# Nanobody design against a bacterial luciferase-like domain-containing protein

Target sequence: MEQLGKTTRPIGIHSPGFVATTDAEAQETLWPHYQTMFGRLGRERGWLPTTKDRYLEEIHHGSLYVGSPETVAKKIATTMRDLKIQRFDMKYSTGPVPHQALLTCIQLYGEKVIPMVHELLKA

Starting nanobody, numbered sequentially: QVQLVESGGGLVQAGGSLRLSCAASGRIFSLLEMGWFRQAPGKERESVAAISAGGGSAHYADSVKGRFTISRDNSKNTVYLQMNSLKPEDTAVYYCAALSLIDYDPDGLYFYWGQGTQVTVSS

Backbone model:
């Protein structure tokens, strides 16, 4: 974001994601719910089958922001920098994730991910 | 907001080849899964091929498997469909499609559609 005297329209996205203490925990927790939600919708609309390889590729190269706070913050910052996006919101209610896992995700996102993204974008 | 414009359609004899291109506008192309659908007159639109956001996974309808290849170039915001060994049954309007997970839709899925490009395969 450029400094004083410039008018910018905030350009934002909101993307599905999930945060846990580790990458593995986040990926394993979300996978069965992602599979249920997007497997059904993909079949109904004639789209890609939902395989583990596709899921991991969406995490690494696509629109899924899944992992530890550090992993997710780095991906969000990279997305915002590369695509010139000024606002990012996470959609963390993808599928029927257990309530306690969802509460932990929300806490980690607010307390760790968001401050890390701000620091990464200062560089 | 994504706009999709197809090109490369035309008339070709059976056994021939065509390459379709789909140019995408917008900042989020690299986050989108992309694909091709087709619709013959009086028939429902059907999926033909789809490719993951990073390009590592692709899926094809059984009727085109082995003859068609989907690919993408994220640096050019473009997706391609190479169609070989064309048959009269491949005659249809071909539509580029993008799947977005970055909207407020409660189901988390939005499709963007191009206007289509006609492919006619004569015997």

None of these binders was made or assayed, so every structure and outcome is a computed prediction.

## Contacts across the binding loops

Binder F111, in CDR3, rests against target R45 and W47. Is the F111->Y mutant predicted to be a stronger or weaker binder than the template, the best design so far?

Result: Neither, so the template stays. Tyrosine keeps the same partners, and its hydroxyl apparently adds little.

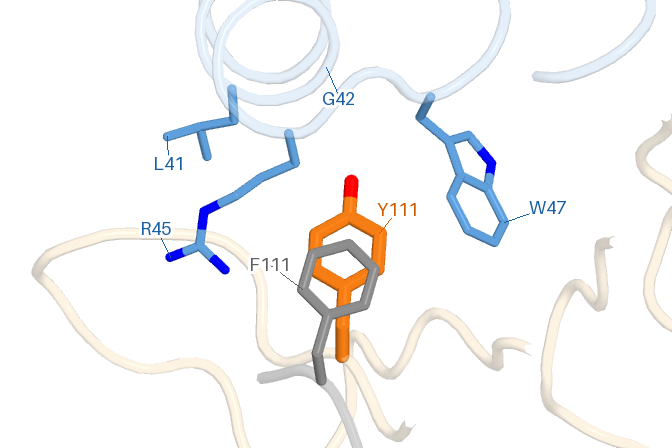
F111->Y, with the old side chain gray, the new one orange and target L41, G42, R45 and W47 blue. Here and below, any dashes link polar atoms that lie close in one sampled model; the text follows the consensus of the predictions, so the two can differ.

Binder R27 (CDR1) touches target I11 and hydrogen-bonds to the L83 and K84 backbone. Binder S52 (CDR2) hydrogen-bonds to target E57, and A97 (CDR3) meets target W47. Would R27->S, S52->N and A97->Y together make predicted binding better or worse?

Result: Far worse. No reliable pose emerges, so contacts cannot identify the cause.

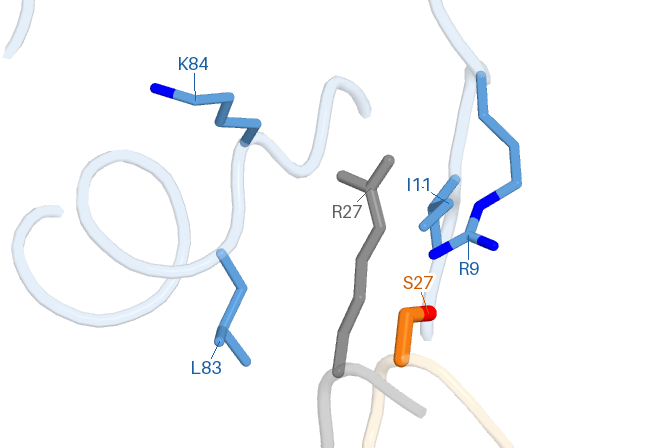
R27->S beside target I11, L83 and K84.

Binder L31 (CDR1) lies against target G62, S63 and L83, and I102 (CDR3) against target I13, S15 and S63. Do L31->I and I102->F leave predicted binding unchanged?

Result: Yes, essentially. Both hydrophobic replacements keep their neighbours, and I31 adds a backbone hydrogen bond with target S63. Neither is adopted.

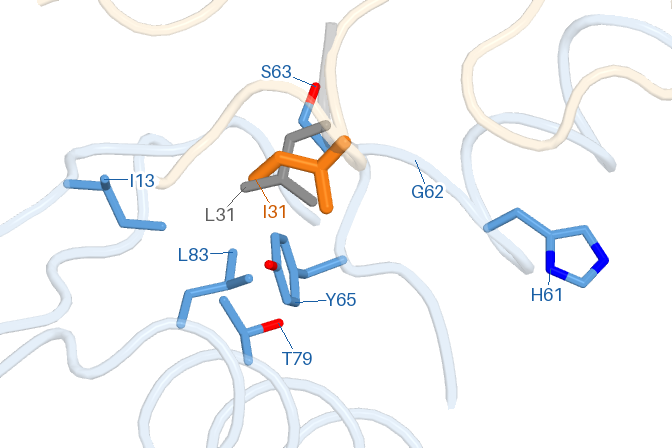
L31->I among target G62, S63 and L83.

Binder S52 bonds to target E57, which binder G55 only grazes, while D107 (CDR3) brushes target L41. With S52->E, G55->S and D107->E, is binding expected to be tighter or looser?

Result: Much looser. The mutant cannot be placed with confidence. Repulsion between E52 and target E57 is plausible, but that change is not isolated.

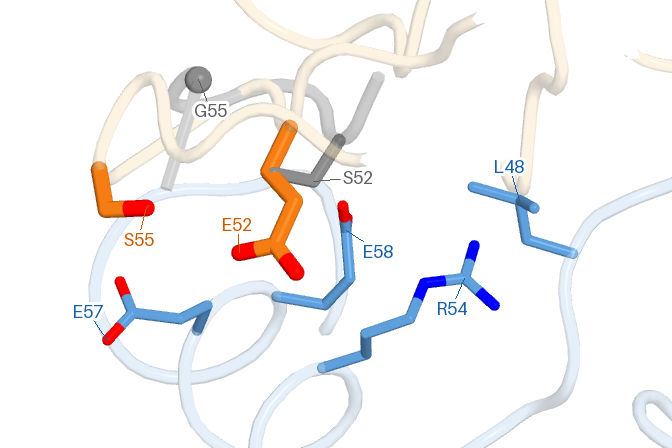
S52->E and G55->S near target R54, E57 and E58.

Binder I102 sits against target I13, S15 and S63. Is I102->S a predicted gain, a loss or neutral?

Result: Neutral, and isoleucine stays. Serine hydrogen-bonds to target S15 and the H14 backbone, which may offset the lost packing.

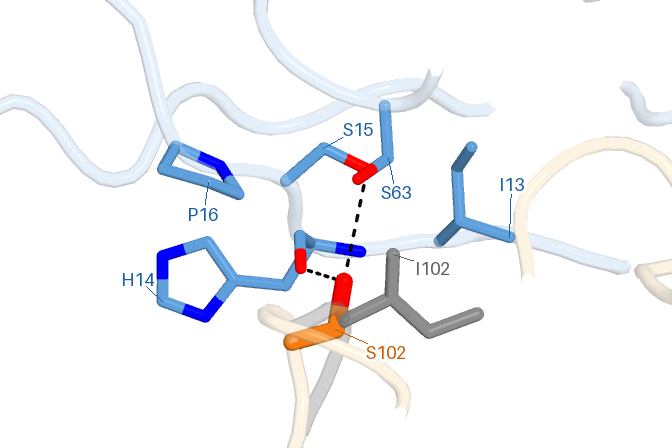
I102->S beside target I13, H14 and S15.

## The CDR2 turn and neighbouring CDR1

Binder G54 lightly touches target E57 and H61, and G55 grazes target E57. Do G54->N and G55->S give a stronger or weaker predicted binder?

Result: A weaker one. N54 contacts target H61 and bonds to its backbone, while S55 finds no lasting partner. Binder A50 loses target W47, and L101 loses its bond to target K91. The turn may need glycine's backbone freedom.

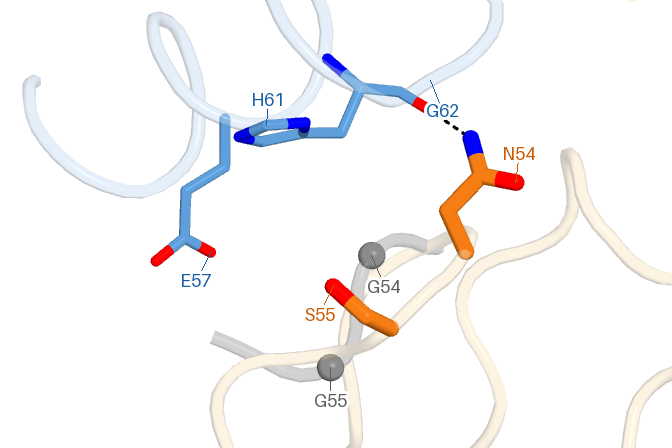
G54->N and G55->S near target E57, H61 and G62.

The backbone of binder A53 hydrogen-bonds to target E58. Would the A53->I mutant be expected to bind better or worse?

Result: Worse. Isoleucine contacts target E57, E58, H61 and G62, and binder G54 gains a backbone bond to target E57, but the E58 bond disappears. The branched side chain probably shifts the turn.

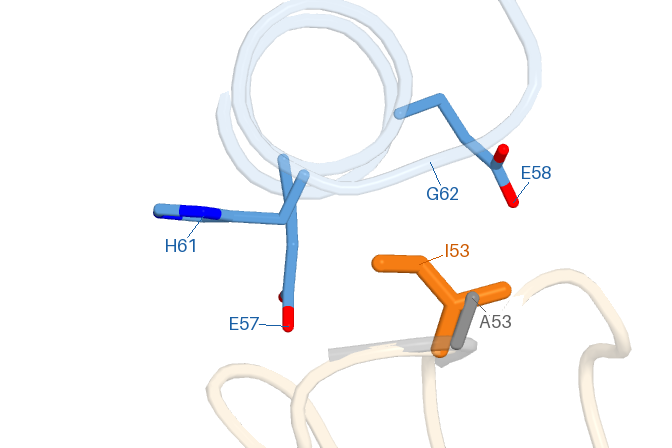
A53->I among target E57, E58, H61 and G62.

In CDR1, binder E33 forms a salt bridge with target R54, hydrogen-bonds to target W47 and lies against the like-charged target E58. Binder L31 touches target G62, S63 and L83, and G55 skims target E57. Do L31->W, E33->Y and G55->R leave modelled binding unchanged?

Result: No, it falls sharply, leaving no trustworthy pose. Added bulk or the missing salt bridge could be responsible.

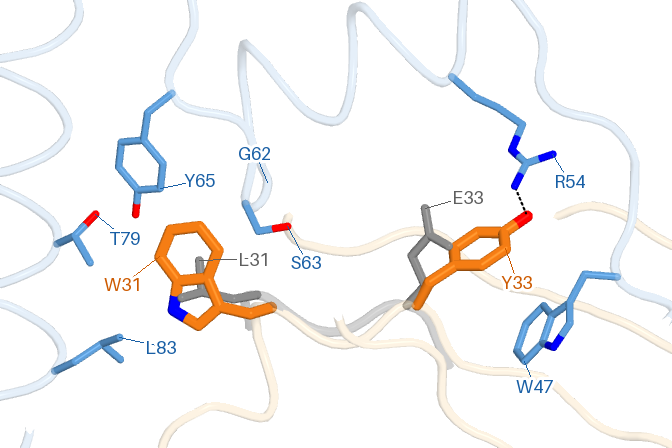
L31->W and E33->Y with target W47, R54, S63 and L83.

## CDR3 and CDR1 around the target's aromatic residues

Binder L101 (CDR3) rests on target P16 and F38, its backbone bonded to target K91, while L31 meets target G62, S63 and L83. Are L31->F and L101->Y predicted to tighten or loosen binding?

Result: They loosen it. F31 additionally reaches target T79 and Y101 hydrogen-bonds to target Y34, but binder R27 loses target I11 and K84. The larger ring at 31 may displace CDR1, though the changes are not separated.

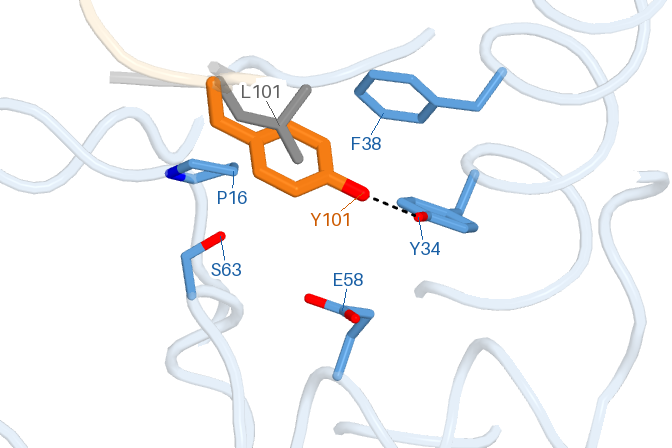
L101->Y beside target P16, Y34 and F38.

Binder G35 (CDR1) scarcely reaches target W47, and L101 lies on target P16 and F38. Are G35->F and L101->D together a predicted gain, a loss or neutral?

Result: A loss. D101 trades target F38 for a hydrogen bond to target S63. F35 meets target W47, but binder E33 loses its bond to that ring, A97 loses its contact with it, and A50 leaves target L48. Crowding and a partly buried charge are both possible causes.

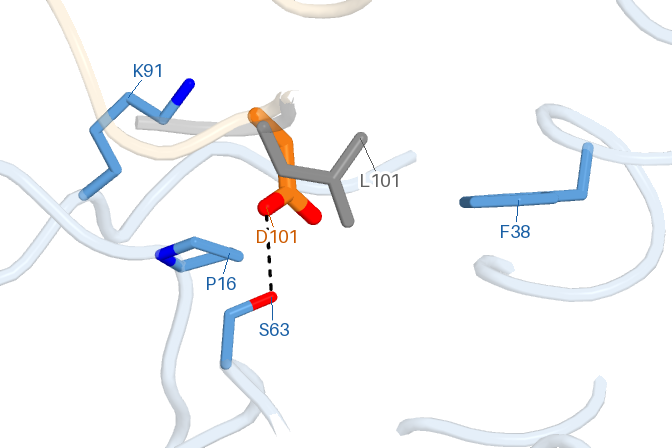
L101->D with target P16, F38, S63 and K91.

Binder L109 (CDR3) leans on target F38 and L41. Does L109->I make a stronger or weaker predicted binder?

Result: Neither, and leucine stays. I109 holds no steady contact, while binder S57 gains one with target E57. Leucine's packing here seems dispensable.

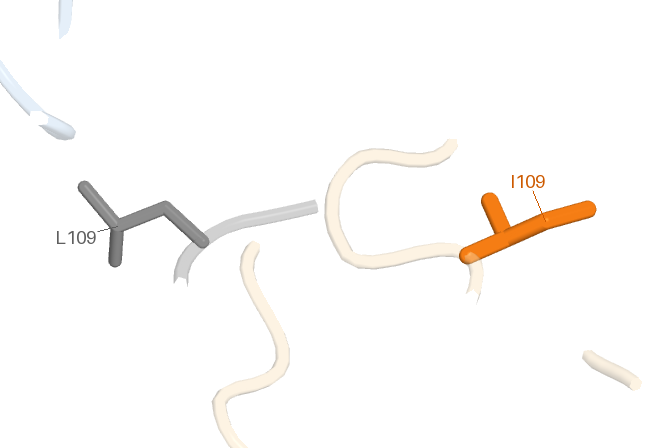
L109->I, with the old binder laid onto the new pose and no target residue close enough to draw.

## CDR2 beside target E57

Binder G54 makes only glancing contact with target E57 and H61. Would G54->L make computed binding better or worse?

Result: Worse, although leucine settles against target H61. As with asparagine, the added contact apparently cannot repay the loss of glycine's flexibility.

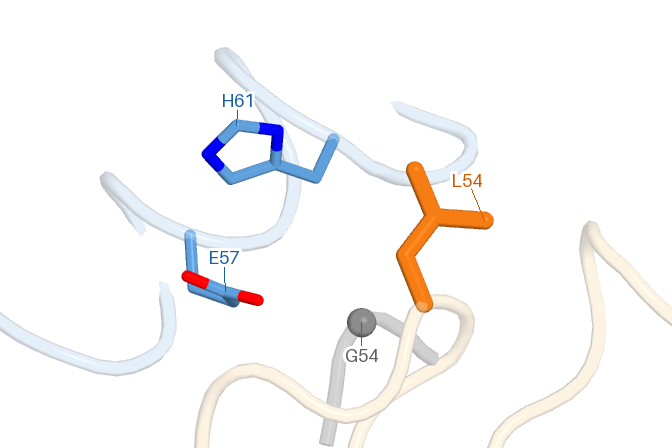
G54->L beside target E57 and H61.

Binder S52 touches and hydrogen-bonds to target E57. Does S52->G leave predicted binding unchanged?

Result: No, it goes up, and this mutant becomes the template. G52 only grazes target E57 and E58, but the binder's G54 backbone gains a bond to E57. Removing the side chain may let the turn fit more closely around that carboxylate.

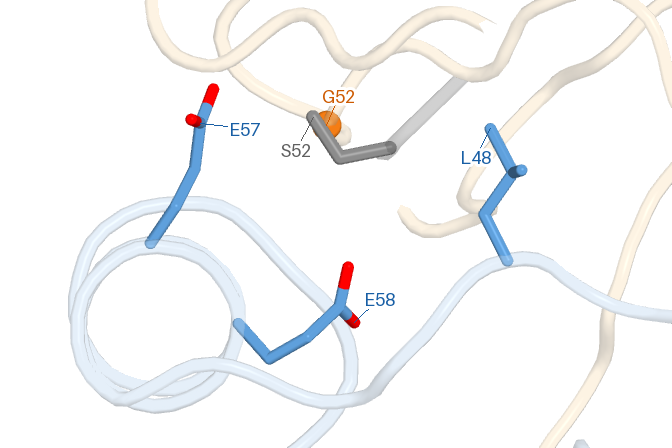
S52->G near target L48, E57 and E58.

## The CDR1 edge and the CDR3 surface

Binder R27 lies on target I11 and bonds to the target backbone at L83 and K84. Is the R27->L mutant expected to bind more tightly or more loosely?

Result: More loosely. Leucine merely brushes target I11, L83 and I85, suggesting that arginine's reach and hydrogen-bond donors matter.

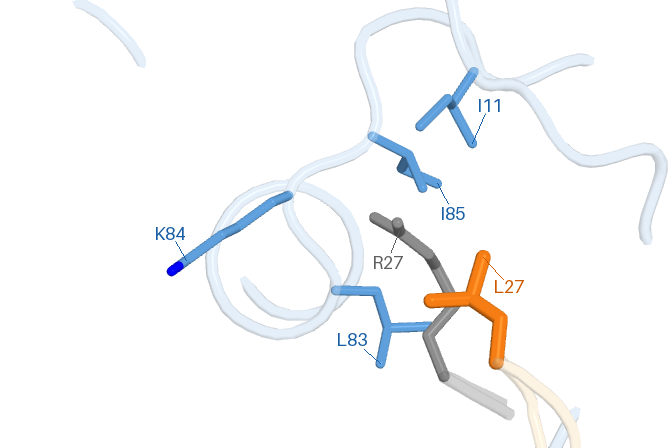
R27->L near target I11, L83, K84 and I85.

Binder L101 contacts target P16 and F38, with a backbone bond to target K91. Is L101->Q a predicted gain, a loss or neutral?

Result: Neutral, so it is not kept. Glutamine preserves those contacts and also touches and hydrogen-bonds to target Y34, perhaps just repaying the cost of taking its amide out of water.

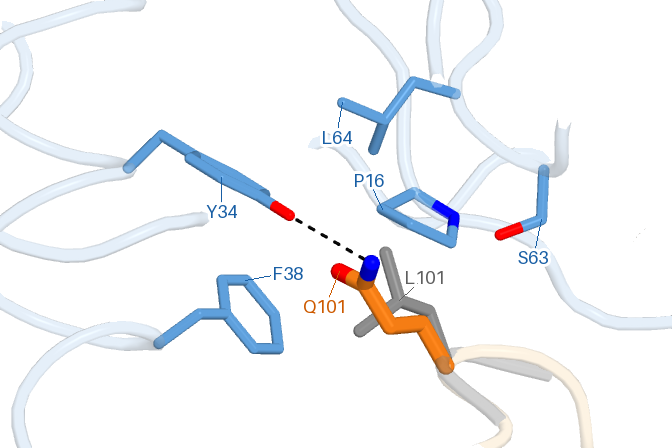
L101->Q beside target P16, Y34 and F38.

Binder L101 meets target P16, F38 and K91, L109 meets target F38 and L41, and F111 meets target R45 and W47. Do L101->R, L109->Y and F111->I give a stronger or weaker predicted binder?

Result: A stronger one, and all three enter the template. Y109 spans target F38, L41, G42 and R45. R101 keeps its packing and bonds to target Y34, but loses the K91 bond and approaches positively charged target R54. I111 retains only target W47. Binder I102 gains target S15, while binder E33 loses target W47 and binder S47 loses its bond to target G46. Broader coverage of the helix may outweigh the losses, but no single change can take the credit.

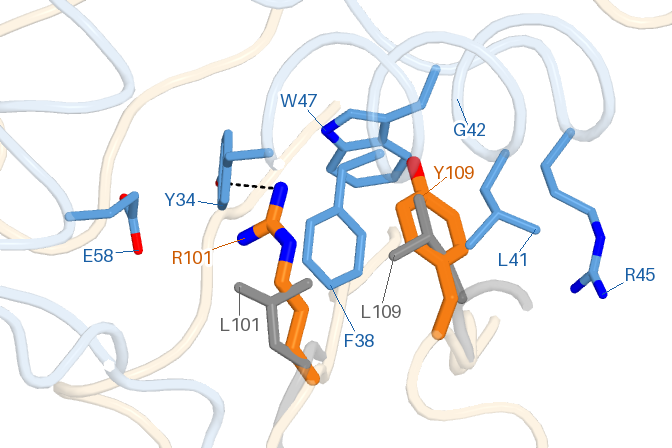
L101->R and L109->Y along target Y34, F38, L41, G42 and R45.

Binder I28 (CDR1) skims target I13 and L83, and P106 (CDR3) has no regular target partner. Would I28->T and P106->G make predicted binding better or worse?

Result: Better, and both are kept. Their own contacts are unchanged and do not explain it. Elsewhere, binder Y104 bonds to the target I13 backbone, L31 gains target S63 and A50 gains target W47, while R27 loses its bond to target L83. Replacing the rigid proline may let CDR3 settle, though that change is not tested alone.

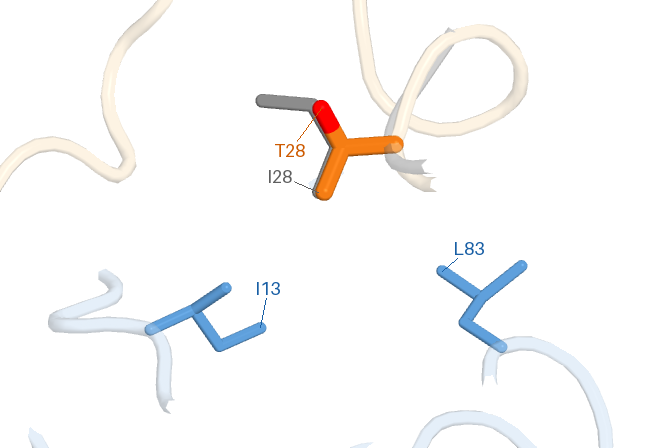
I28->T near target I13 and L83.

## The whole interface

The best design carries I28->T, S52->G, L101->R, P106->G, L109->Y and F111->I. It is predicted to bind far better than the starting nanobody, with a confidently modelled interface.

Final sequence: QVQLVESGGGLVQAGGSLRLSCAASGRTFSLLEMGWFRQAPGKERESVAAIGAGGGSAHYADSVKGRFTISRDNSKNTVYLQMNSLKPEDTAVYYCAALSRIDYDGDGYYIYWGQGTQVTVSS

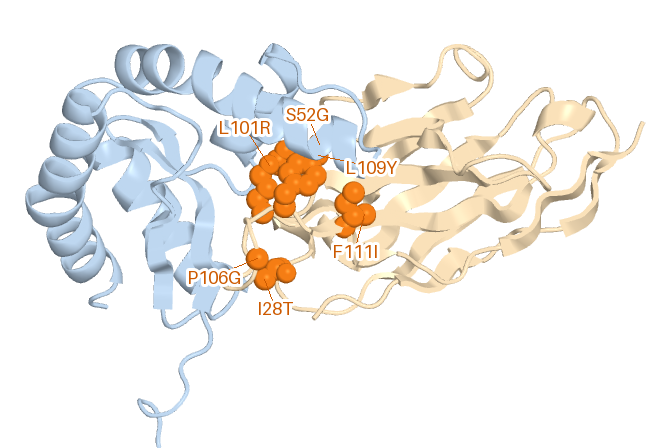
The final complex, with the target pale blue, the binder pale orange and side chains that differ from the start as orange spheres.

In CDR2, the predictions favor small residues at binder positions 52 to 56, letting the backbone hydrogen-bond to target E57 and E58. In CDR1, they favor a long hydrogen-bond donor, arginine, at 27. The best design also keeps an aliphatic residue at 31 and the salt bridge from E33 to target R54, and surrounds target W47 with nonpolar F37, A50, A97, L99 and I111.

In CDR3, the favored combination lays R101 and Y109 along the target helix from Y34 to R45, with glycine at 106 and Y104 bonding to target I13 and D89. Binder position 102 tolerates polar or hydrophobic side chains.

The predictions argue against bulk at binder positions 53 and 54 and, less certainly, against large rings at 31, 33, 35 and 97. Extra local contacts often come with weaker predicted binding when they disturb existing ones.